Antibody substitutions against a lysozyme inhibitor

The target is membrane-bound lysozyme inhibitor of c-type lysozyme, from Pseudomonadota: MRQMRQSRARSEGGAALLWALTLVTAGPSVAAAPWPFEGVWDCEVGTFTFTGSDYDSGEAPMPIVDIAPEGDTFTLTFEDDYQLSLAMNPDGTMTWFSPVSGDSFLCRRTP

The starting Fv, with heavy (H:) and light (L:) chains each numbered sequentially, is: VH: EVQLQQSGPELVKPGASVKMSCKASGYPFSDYDMHWVKQKPGQGLEWIGYIFPLNGKTKYNEKFKGKATLTSDKSSSTAYMELSSLTSEDSAVYYCARGTRMKYWGQGTLVTVSA VL: DIVMTQSPATLSVTPGDRVSLSCRASQSIDNYLHWYRQKSHESPRLLIKYASTLLSGIPSRFSGSGSGSDFTLSINSVEPEDVGVYYCQNPGYDPLTFGSGTKLEIK

Co-folded model of the target and the binder:
């Protein structure tokens, strides 16, 4: 039973790891999961697309400068300090809100 | 590069209306609110209101309700302001400025109301 | 409406002088205060956002301070190109309002 021996033989584990483990770190370092708001959404006035780096309301992509999560709400900042607030709702919809204009849209993820 | 190009000067009579334009380029026009600001000669700046082109929603300074009407055309990336029932108090330079922080301004449209 | 009061109305200085321009809001606006400079025959240019943050490309001789209702724009060594009218702005509380301006001129 070679399993637990490892704890006591930490020195052995370290030494044995020199070459094999570097290859094994190909184990899927769990890539960071996409943000909950990523995807294609039907947002009343149009189709909005969010990636980890861009927001597109149908005209052209806007690079996201910063993402500030707070619970299920995400504040996205763009060029010239423009901001959007995205709230993930329990039913799988998302509330899109502009703190600048005060407008909001209910968004539904598209298939 | 972000640019806001406004329409040329207007010489108009009292009681008339005037409609001016602000053509945007270099950014997604529909995603930023467009503000309008009045400046009488030798005087300060006065906020008129904004339009959000994505849904056409507007907000007005109460002082300019009934005086100014804000519209936009997404297909031409152009915002418009119409001033109605003109009086000499409406003689000013009018600027468009892209929200949120009004970093980008048009060159201004001079309106002169003269009998 | 939030009234933005600027003082002095006119400030005449010699190049190299340190100057301070005052802006007072009639009620607290936290740090929601922007500063603009308008040169003759030009549109306003945003210099400082949120009371103290310089925009990219604005010389470091400019600085902003204050919060609540009392704000200051400072130029630590005035240059001839700084001539113009300086406006403070309430950019967030409805209706948006500007101060009356401070004209900076060279003696």
């Amino acid at each position: 039973m070679r399993q637990m021996r490892q704890s006591r033989a930490r020195s052995e584990g370290g030494a044995a790891l020199l070459w094999a483990l570097t290859l094994v770190t190909a184990g899927p370092s769990v890539a960071a999961a996409p943000w909950p708001f990523e995807g294609v959404w039907d947002c009343e006035v149009g189709t909005f697309t969010f990636t980890g780096s861009d927001y597109d309301s149908g005209e052209a992509p806007m690079p996201i400068v910063d993402i500030a999560p707070e619970g299920d709400t995400f504040t996205l900042t763009f060029e010239d300090d423009y901001q959007l607030s995205l709230a993930m709702n329990p039913d799988g919809t998302m509330t899109w809100f502009s703190p600048v204009s005060g407008d909001s849209f209910l968004c539904r993820r598209t298939p | 590069e972000v640019q806001l190009q406004q329409s040329g000067p207007e010489l108009v009579k009292p009681g008339a209306s005037v409609k001016m334009s602000c053509k945007a380029s270099g950014y997604p026009f529909s995603d930023y609110d467009m503000h309008w600001v009045k400046q009488k000669p030798g005087q300060g700046l006065e906020w008129i209101g904004y339009i959000f082109p994505l849904n056409g929603k507007t907000k007005y300074n109460e002082k300019f309700k009934g005086k100014a009407t804000l519209t936009s055309d997404k297909s031409s990336s152009t915002a418009y302001m119409e001033l109605s029932s003109l009086t000499s108090e409406d003689s000013a330079v009018y600027y468009c400025a892209r929200g949120t922080r009004m970093k980008y301004w048009g060159q201004g449209t001079l309106v002169t109301v003269s009998a | 409406d939030i009234v933005m009061t600027q003082s002095p109305a006119t400030l005449s200085v010699t190049p190299g002088d340190r100057v301070s321009l005052s802006c007072r809001a009639s009620q607290s606006i936290d740090n929601y205060l922007h500063w603009y400079r308008q040169k003759s025959h030009e549109s306003p240019r945003l210099l400082i956002k949120y009371a103290s943050t310089l925009l990219s490309g604005i010389p470091s001789r400019f600085s902003g301070s204050g919060s609540g209702s009392d704000f200051t724009l400072s130029i630590n060594s005035v240059e001839p190109e700084d001539v113009g009218v300086y406006y403070c702005q309430n950019p967030g509380y409805d209706p948006l309002t500007f101060g009356s301006g401070t004209k900076l001129e060279i003696k």

All structures and binding effects described here are computed, and none is measured.

1. Q: In the starting design, our first baseline, H:T100 in CDR-H3 rests against target V100. What does H:T100R do?

A: It ranks lower, and the model cannot place it reliably. Arginine may be too long for this spot.

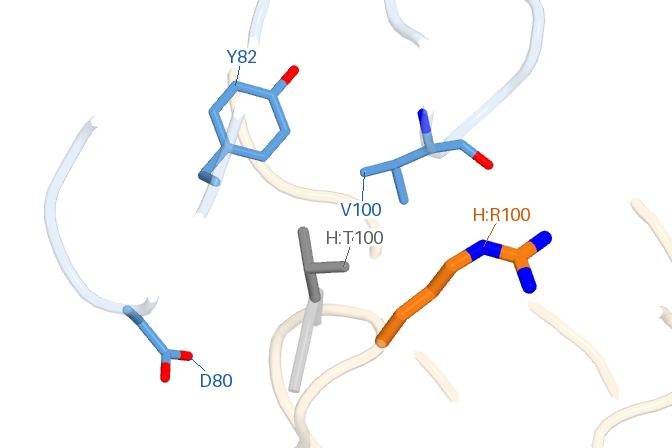
H:T100R, overlaid on the baseline pose near target D80, Y82 and V100, with the old side chain gray, the new orange and the target blue. These views use one predicted model apiece and draw its polar contacts as dashes; the text goes by what most predictions agree on, which may be fewer bonds.

2. Q: H:Y32 in CDR-H1 contacts target M62 and Y82 and hydrogen-bonds to the E79 backbone. H:L54 in CDR-H2 lies against target F48 and W96. How does H:Y32M/H:L54I fare?

A: It is predicted to be strongly deleterious, and its binding geometry is uncertain. Losing tyrosine's ring and hydroxyl could be responsible, as could isoleucine's different branching.

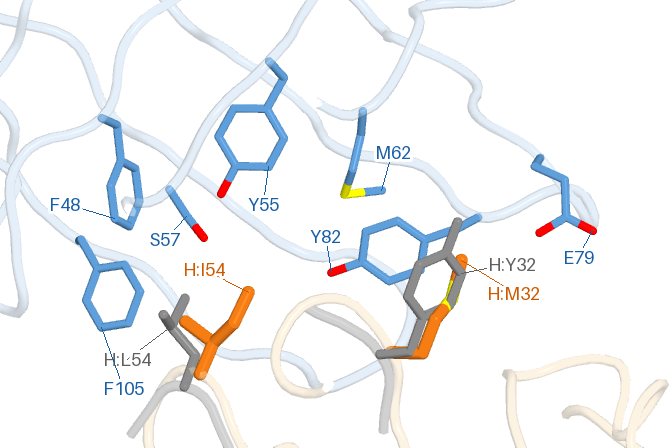
H:Y32M/H:L54I, overlaid on the baseline pose near target F48, M62, E79 and Y82.

3. Q: H:R101 in CDR-H3 touches target D80 and binds D81 through a salt bridge and a hydrogen bond. What if it changes along with H:Y32, in H:Y32L/H:R101W?

A: Predicted affinity is far lower, with no trustworthy pose. Leucine cannot make tyrosine's hydrogen bond, and bulky tryptophan probably suits the aspartates poorly.

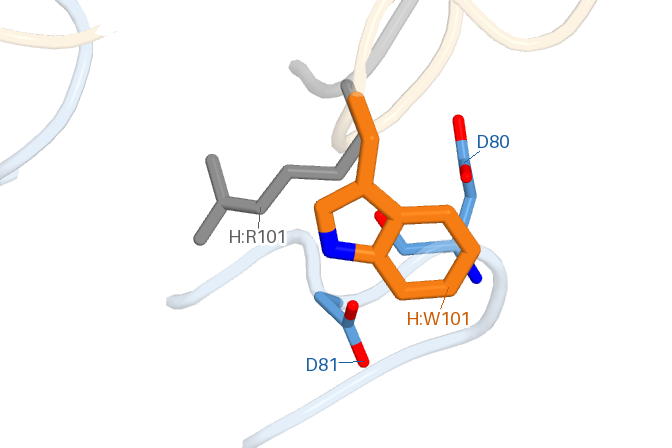
H:R101W, overlaid on the baseline pose near target D80 and D81.

4. Q: H:F52 in CDR-H2 meets target W96 and S101, while L:A51 has no stable target contact. How does H:F52H/L:A51I compare?

A: It ranks far lower. The modelled complex is too uncertain to explain why, and either substitution could be responsible.

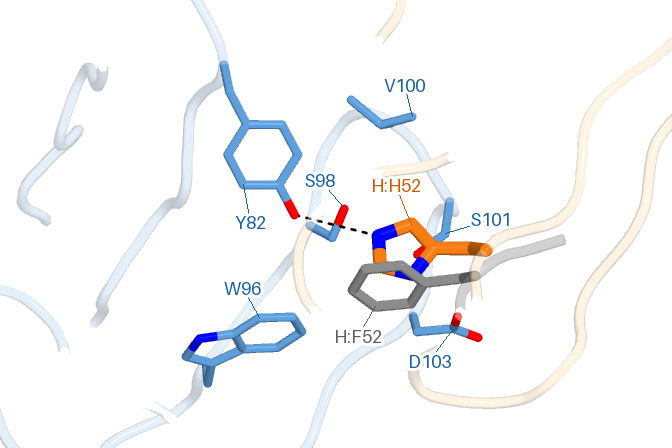
H:F52H near target W96, S101 and D103.

5. Q: H:Y27 only grazes target E59, and L:Y50 grazes target D81. What follows from H:Y27W/L:Y50R?

A: By the model, it is less likely to bind, and no dependable pose emerges. These tyrosines may help shape their loops despite their slight contacts.

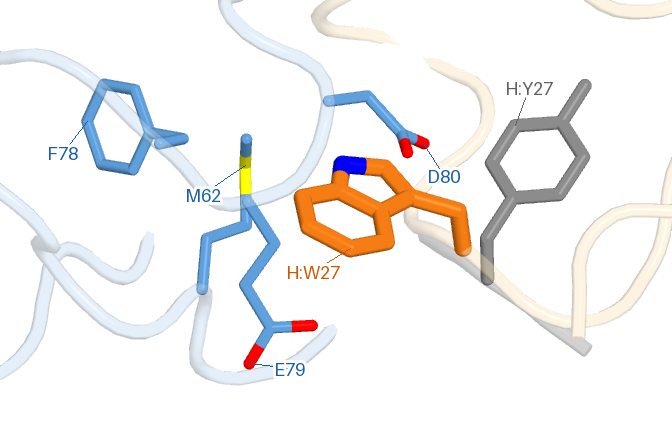
H:Y27W near target M62, F78, E79 and D80.

6. Q: H:N55 in CDR-H2 hydrogen-bonds to target D103 and touches F105. What is the effect of H:N55S?

A: It is predicted to be beneficial and becomes the baseline. Serine keeps the hydrogen bond, but the F105 contact goes, as does the salt bridge from H:K57 to D103. The contacts do not explain the gain, though a smaller residue may fit more easily.

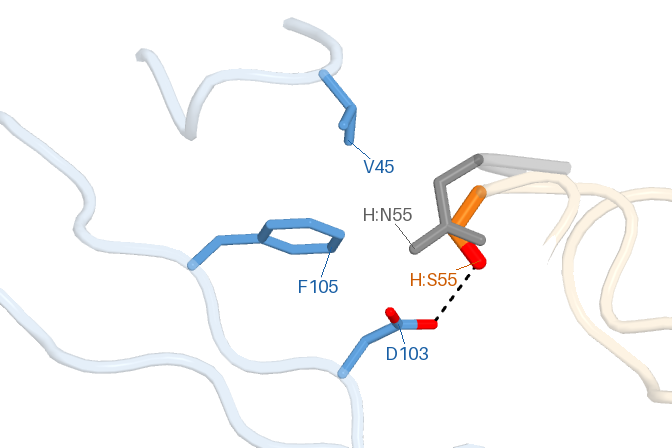
H:N55S near target V45, D103 and F105.

7. Q: H:D31 in CDR-H1 hydrogen-bonds to target S57 and touches M62. H:T100 now just brushes target D80, D81, Y82 and V100. Where does H:D31N/H:T100D rank?

A: It ranks lower. In a shifted pose, H:N31 adds hydrogen bonds to target Y55 and Y82, but H:D100 sits near D80 and H:Y32 loses its E79 bond. Repulsion between the two aspartates plausibly outweighs the gains.

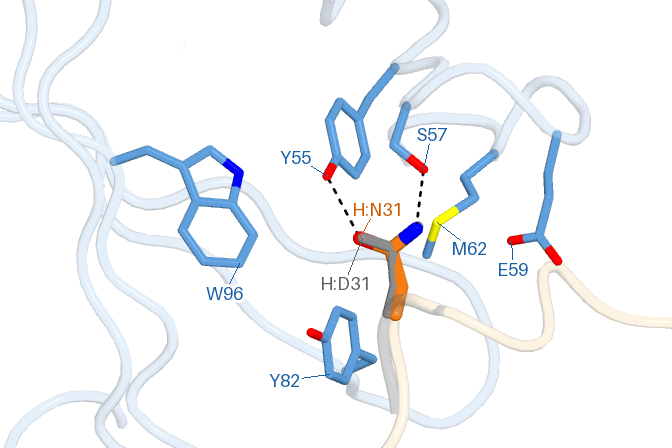
H:D31N near target Y55, S57, M62 and Y82, with the old binder overlaid on the new pose.

8. Q: H:F52 contacts target W96 and S101, and H:S55 hydrogen-bonds to D103. What happens with H:F52Y/H:S55N?

A: Predicted affinity is lower. H:Y52 keeps only W96, and H:Y50 and H:K57 also lose S101, although H:N55 holds D103 and the H:K57 salt bridge returns. Undoing the serine substitution might alone account for the drop.

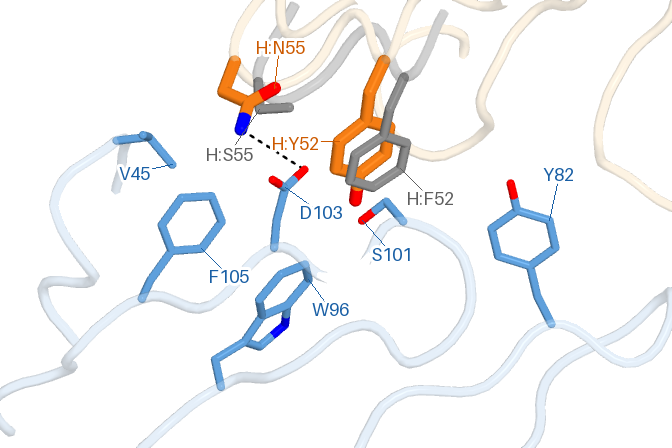
H:F52Y/H:S55N near target W96, S101, D103 and F105.

9. Q: H:D31 contacts target S57 and M62, while H:R101 touches D80 and forms a salt bridge with D81. How does H:D31N/H:R101T fare?

A: It is more likely to bind, by the model, and both substitutions enter the baseline. The pose shifts, H:N31 again bonds to Y55 and Y82, and H:T100 and H:T101 both hydrogen-bond to D80. The short threonine may let CDR-H3 settle against the acidic loop, though neither substitution is tested alone.

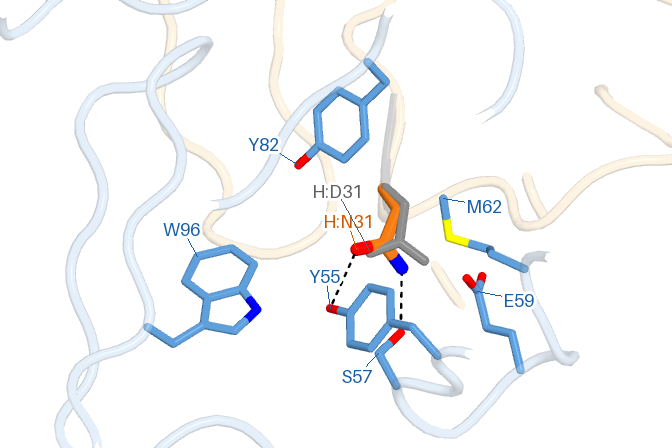
H:D31N near target Y55, S57, E59 and M62, with the old binder overlaid on the new pose.

10. Q: L:L96 in CDR-L3 makes no lasting target contact. What does L:L96V do?

A: It is predicted to be deleterious. Valine also stays clear of the target, but the pose moves and H:T100 and H:T101 lose backbone hydrogen bonds with target D80. The smaller side chain may support CDR-H3 less well.

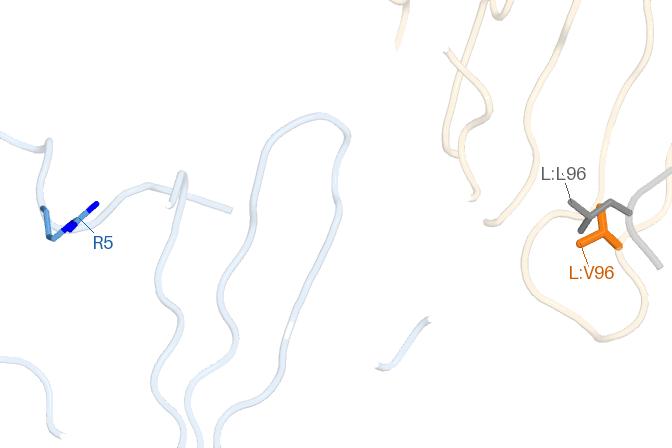
L:L96V with target R5.

11. Q: H:S30 hydrogen-bonds to target E59 through both backbone and side chain, and L:L96 lies off the interface. What about H:S30A/L:L96I?

A: It ranks about level, so the baseline stays. H:A30 keeps the backbone bond, and H:T100 loses one bond to target D80 as the pose shifts. The serine hydroxyl seems dispensable, and isoleucine may preserve bulk that valine lacks.

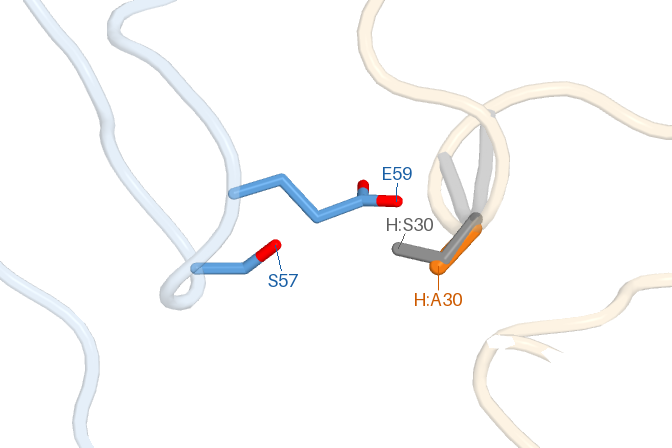
H:S30A near target S57 and E59.

12. Q: L:D30 in CDR-L1 has no steady partner on the target. How does L:D30Y compare?

A: It is predicted to be neutral and is not kept. The pose shifts, costing the same H:T100 bond and the contact of L:Y93 with target M4. Tyrosine finds no partner either, which probably explains the indifference.

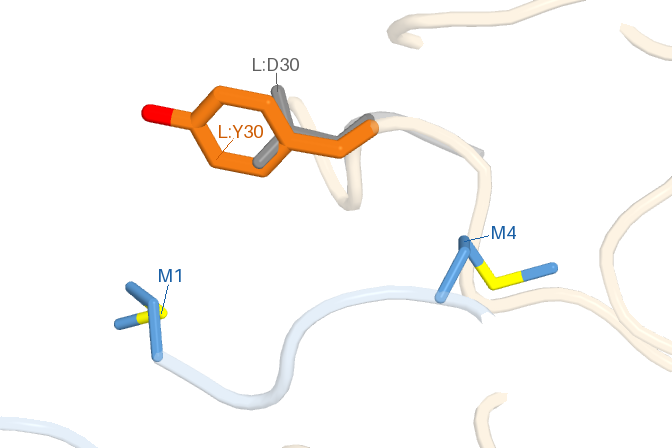
L:D30Y with target M1 and M4.

13. Q: H:K103 in CDR-H3 forms a salt bridge with target E79 and touches D80, while L:Y93 meets target M4. What comes of H:K103R/L:Y93W?

A: Predicted affinity is about unchanged, and the baseline stands. Arginine keeps the salt bridge, and tryptophan only skims target R2. Positive charge appears sufficient at H:103 here, and the target's N-terminus seems to contribute little.

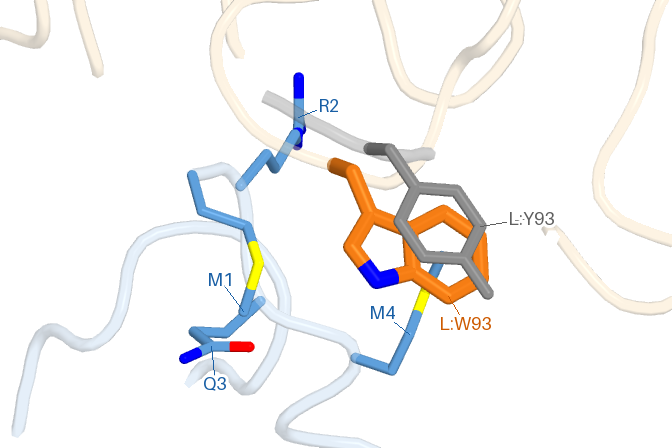
L:Y93W near target residues M1 to M4.

14. Q: H:Y32 contacts target M62, Y82 and the E79 backbone, and H:D33 touches V100. Where does H:Y32L/H:D33H rank?

A: It ranks far lower. In a shifted pose, leucine retains only Y82, histidine moves to S101, and CDR-H3 loses hydrogen bonds to target D80. A third steep drop involving H:Y32 suggests that it is an anchor.

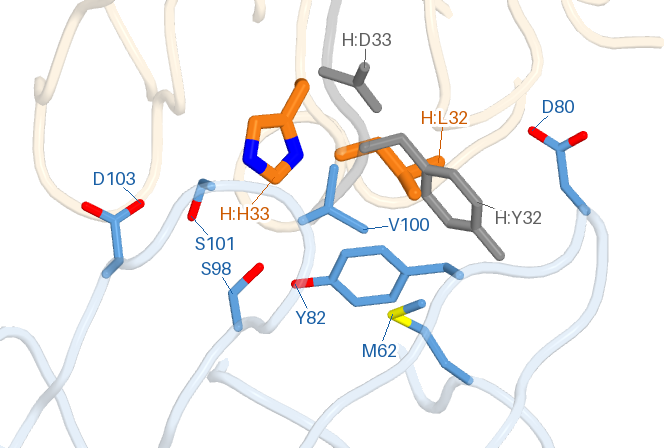
H:Y32L/H:D33H near target M62, Y82, V100 and S101.

15. Q: H:F52 now lies against target Y82, W96, S98 and S101, and L:G92 shares a backbone hydrogen bond with target R5. What is the effect of H:F52S/L:G92K?

A: Predicted affinity is higher, and both substitutions join the baseline. The pose shifts: H:S52 hydrogen-bonds to target D103, H:Y50 to the S101 backbone and H:Y32 to the E79 side chain, while H:N31 leaves Y55. Serine may give CDR-H2 room for a better polar fit. L:K92 has no stable contact, but an indirect contribution remains possible.

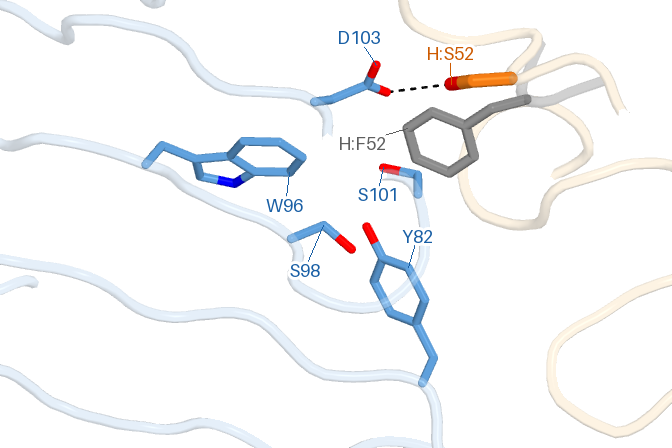
H:F52S near target W96, S101 and D103.

16. Q: H:N31 hydrogen-bonds to target S57 and touches M62, and H:K103 engages E79 and D80. How does H:N31L/H:K103R fare?

A: By the model, it is far less likely to bind. Leucine touches Y55, S57 and M62 without hydrogen-bonding, and this time arginine loses the E79 salt bridge. Since candidate 13 tolerates H:K103R, leucine is the likelier cause.

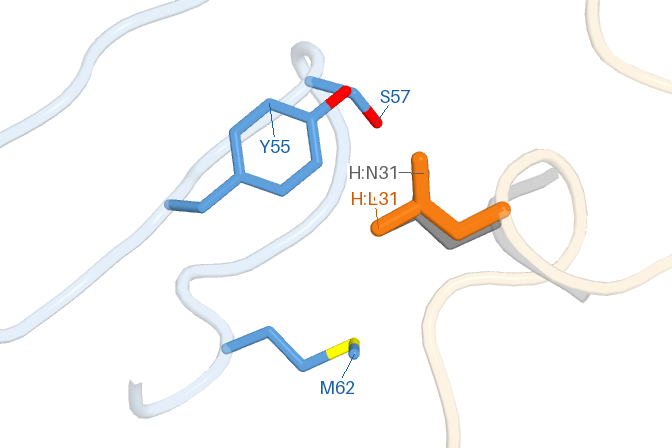
H:N31L near target Y55, S57 and M62.

17. Q: H:Y32 contacts target M62 and Y82 and bonds twice to E79, while H:T101 hydrogen-bonds to D80. What happens with H:Y32V/H:T101R?

A: It is predicted to be strongly deleterious. Valine loses all of tyrosine's contacts, and H:R98 loses its salt bridge to E79. Arginine forms salt bridges with D80 and D81, but these apparently cannot compensate.

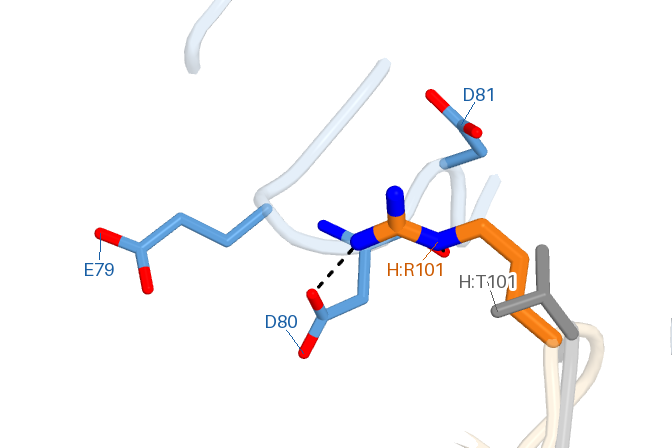
H:T101R near target E79, D80 and D81.

The best design is candidate 15, carrying H:D31N/H:F52S/H:N55S/H:R101T/L:G92K. It ranks far higher than the start and has a confidently predicted interface.

Its sequence is: VH: EVQLQQSGPELVKPGASVKMSCKASGYPFSNYDMHWVKQKPGQGLEWIGYISPLSGKTKYNEKFKGKATLTSDKSSSTAYMELSSLTSEDSAVYYCARGTTMKYWGQGTLVTVSA VL: DIVMTQSPATLSVTPGDRVSLSCRASQSIDNYLHWYRQKSHESPRLLIKYASTLLSGIPSRFSGSGSGSDFTLSINSVEPEDVGVYYCQNPKYDPLTFGSGTKLEIK

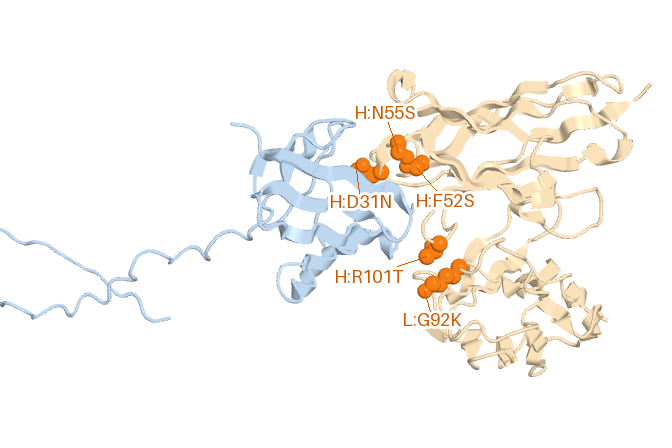
The final complex, with the target pale blue, the binder pale orange and the substituted side chains as orange spheres.

The predictions favor an interface carried mainly by the heavy chain. Tyrosine at H:32 spans target M62, E79 and Y82, and every candidate replacing it ranks far lower, though always alongside another substitution. Beside it, a polar H:31 bonds to target S57, and the CDR-H1 backbone holds E59.

At the target's acidic E79–D81 stretch, the model favors positive charges at H:98, H:103 and L:49, with threonines at H:100 and H:101 hydrogen-bonding to D80. It favors serines at H:52 and H:55 facing target D103, and retains leucine at H:54 against the hydrophobic V45, F48, W96 and F105.

The predictions argue against an aliphatic H:31 or H:32, arginine or aspartate at H:100, and a smaller L:96. Extra salt bridges alone do not ensure higher predicted affinity.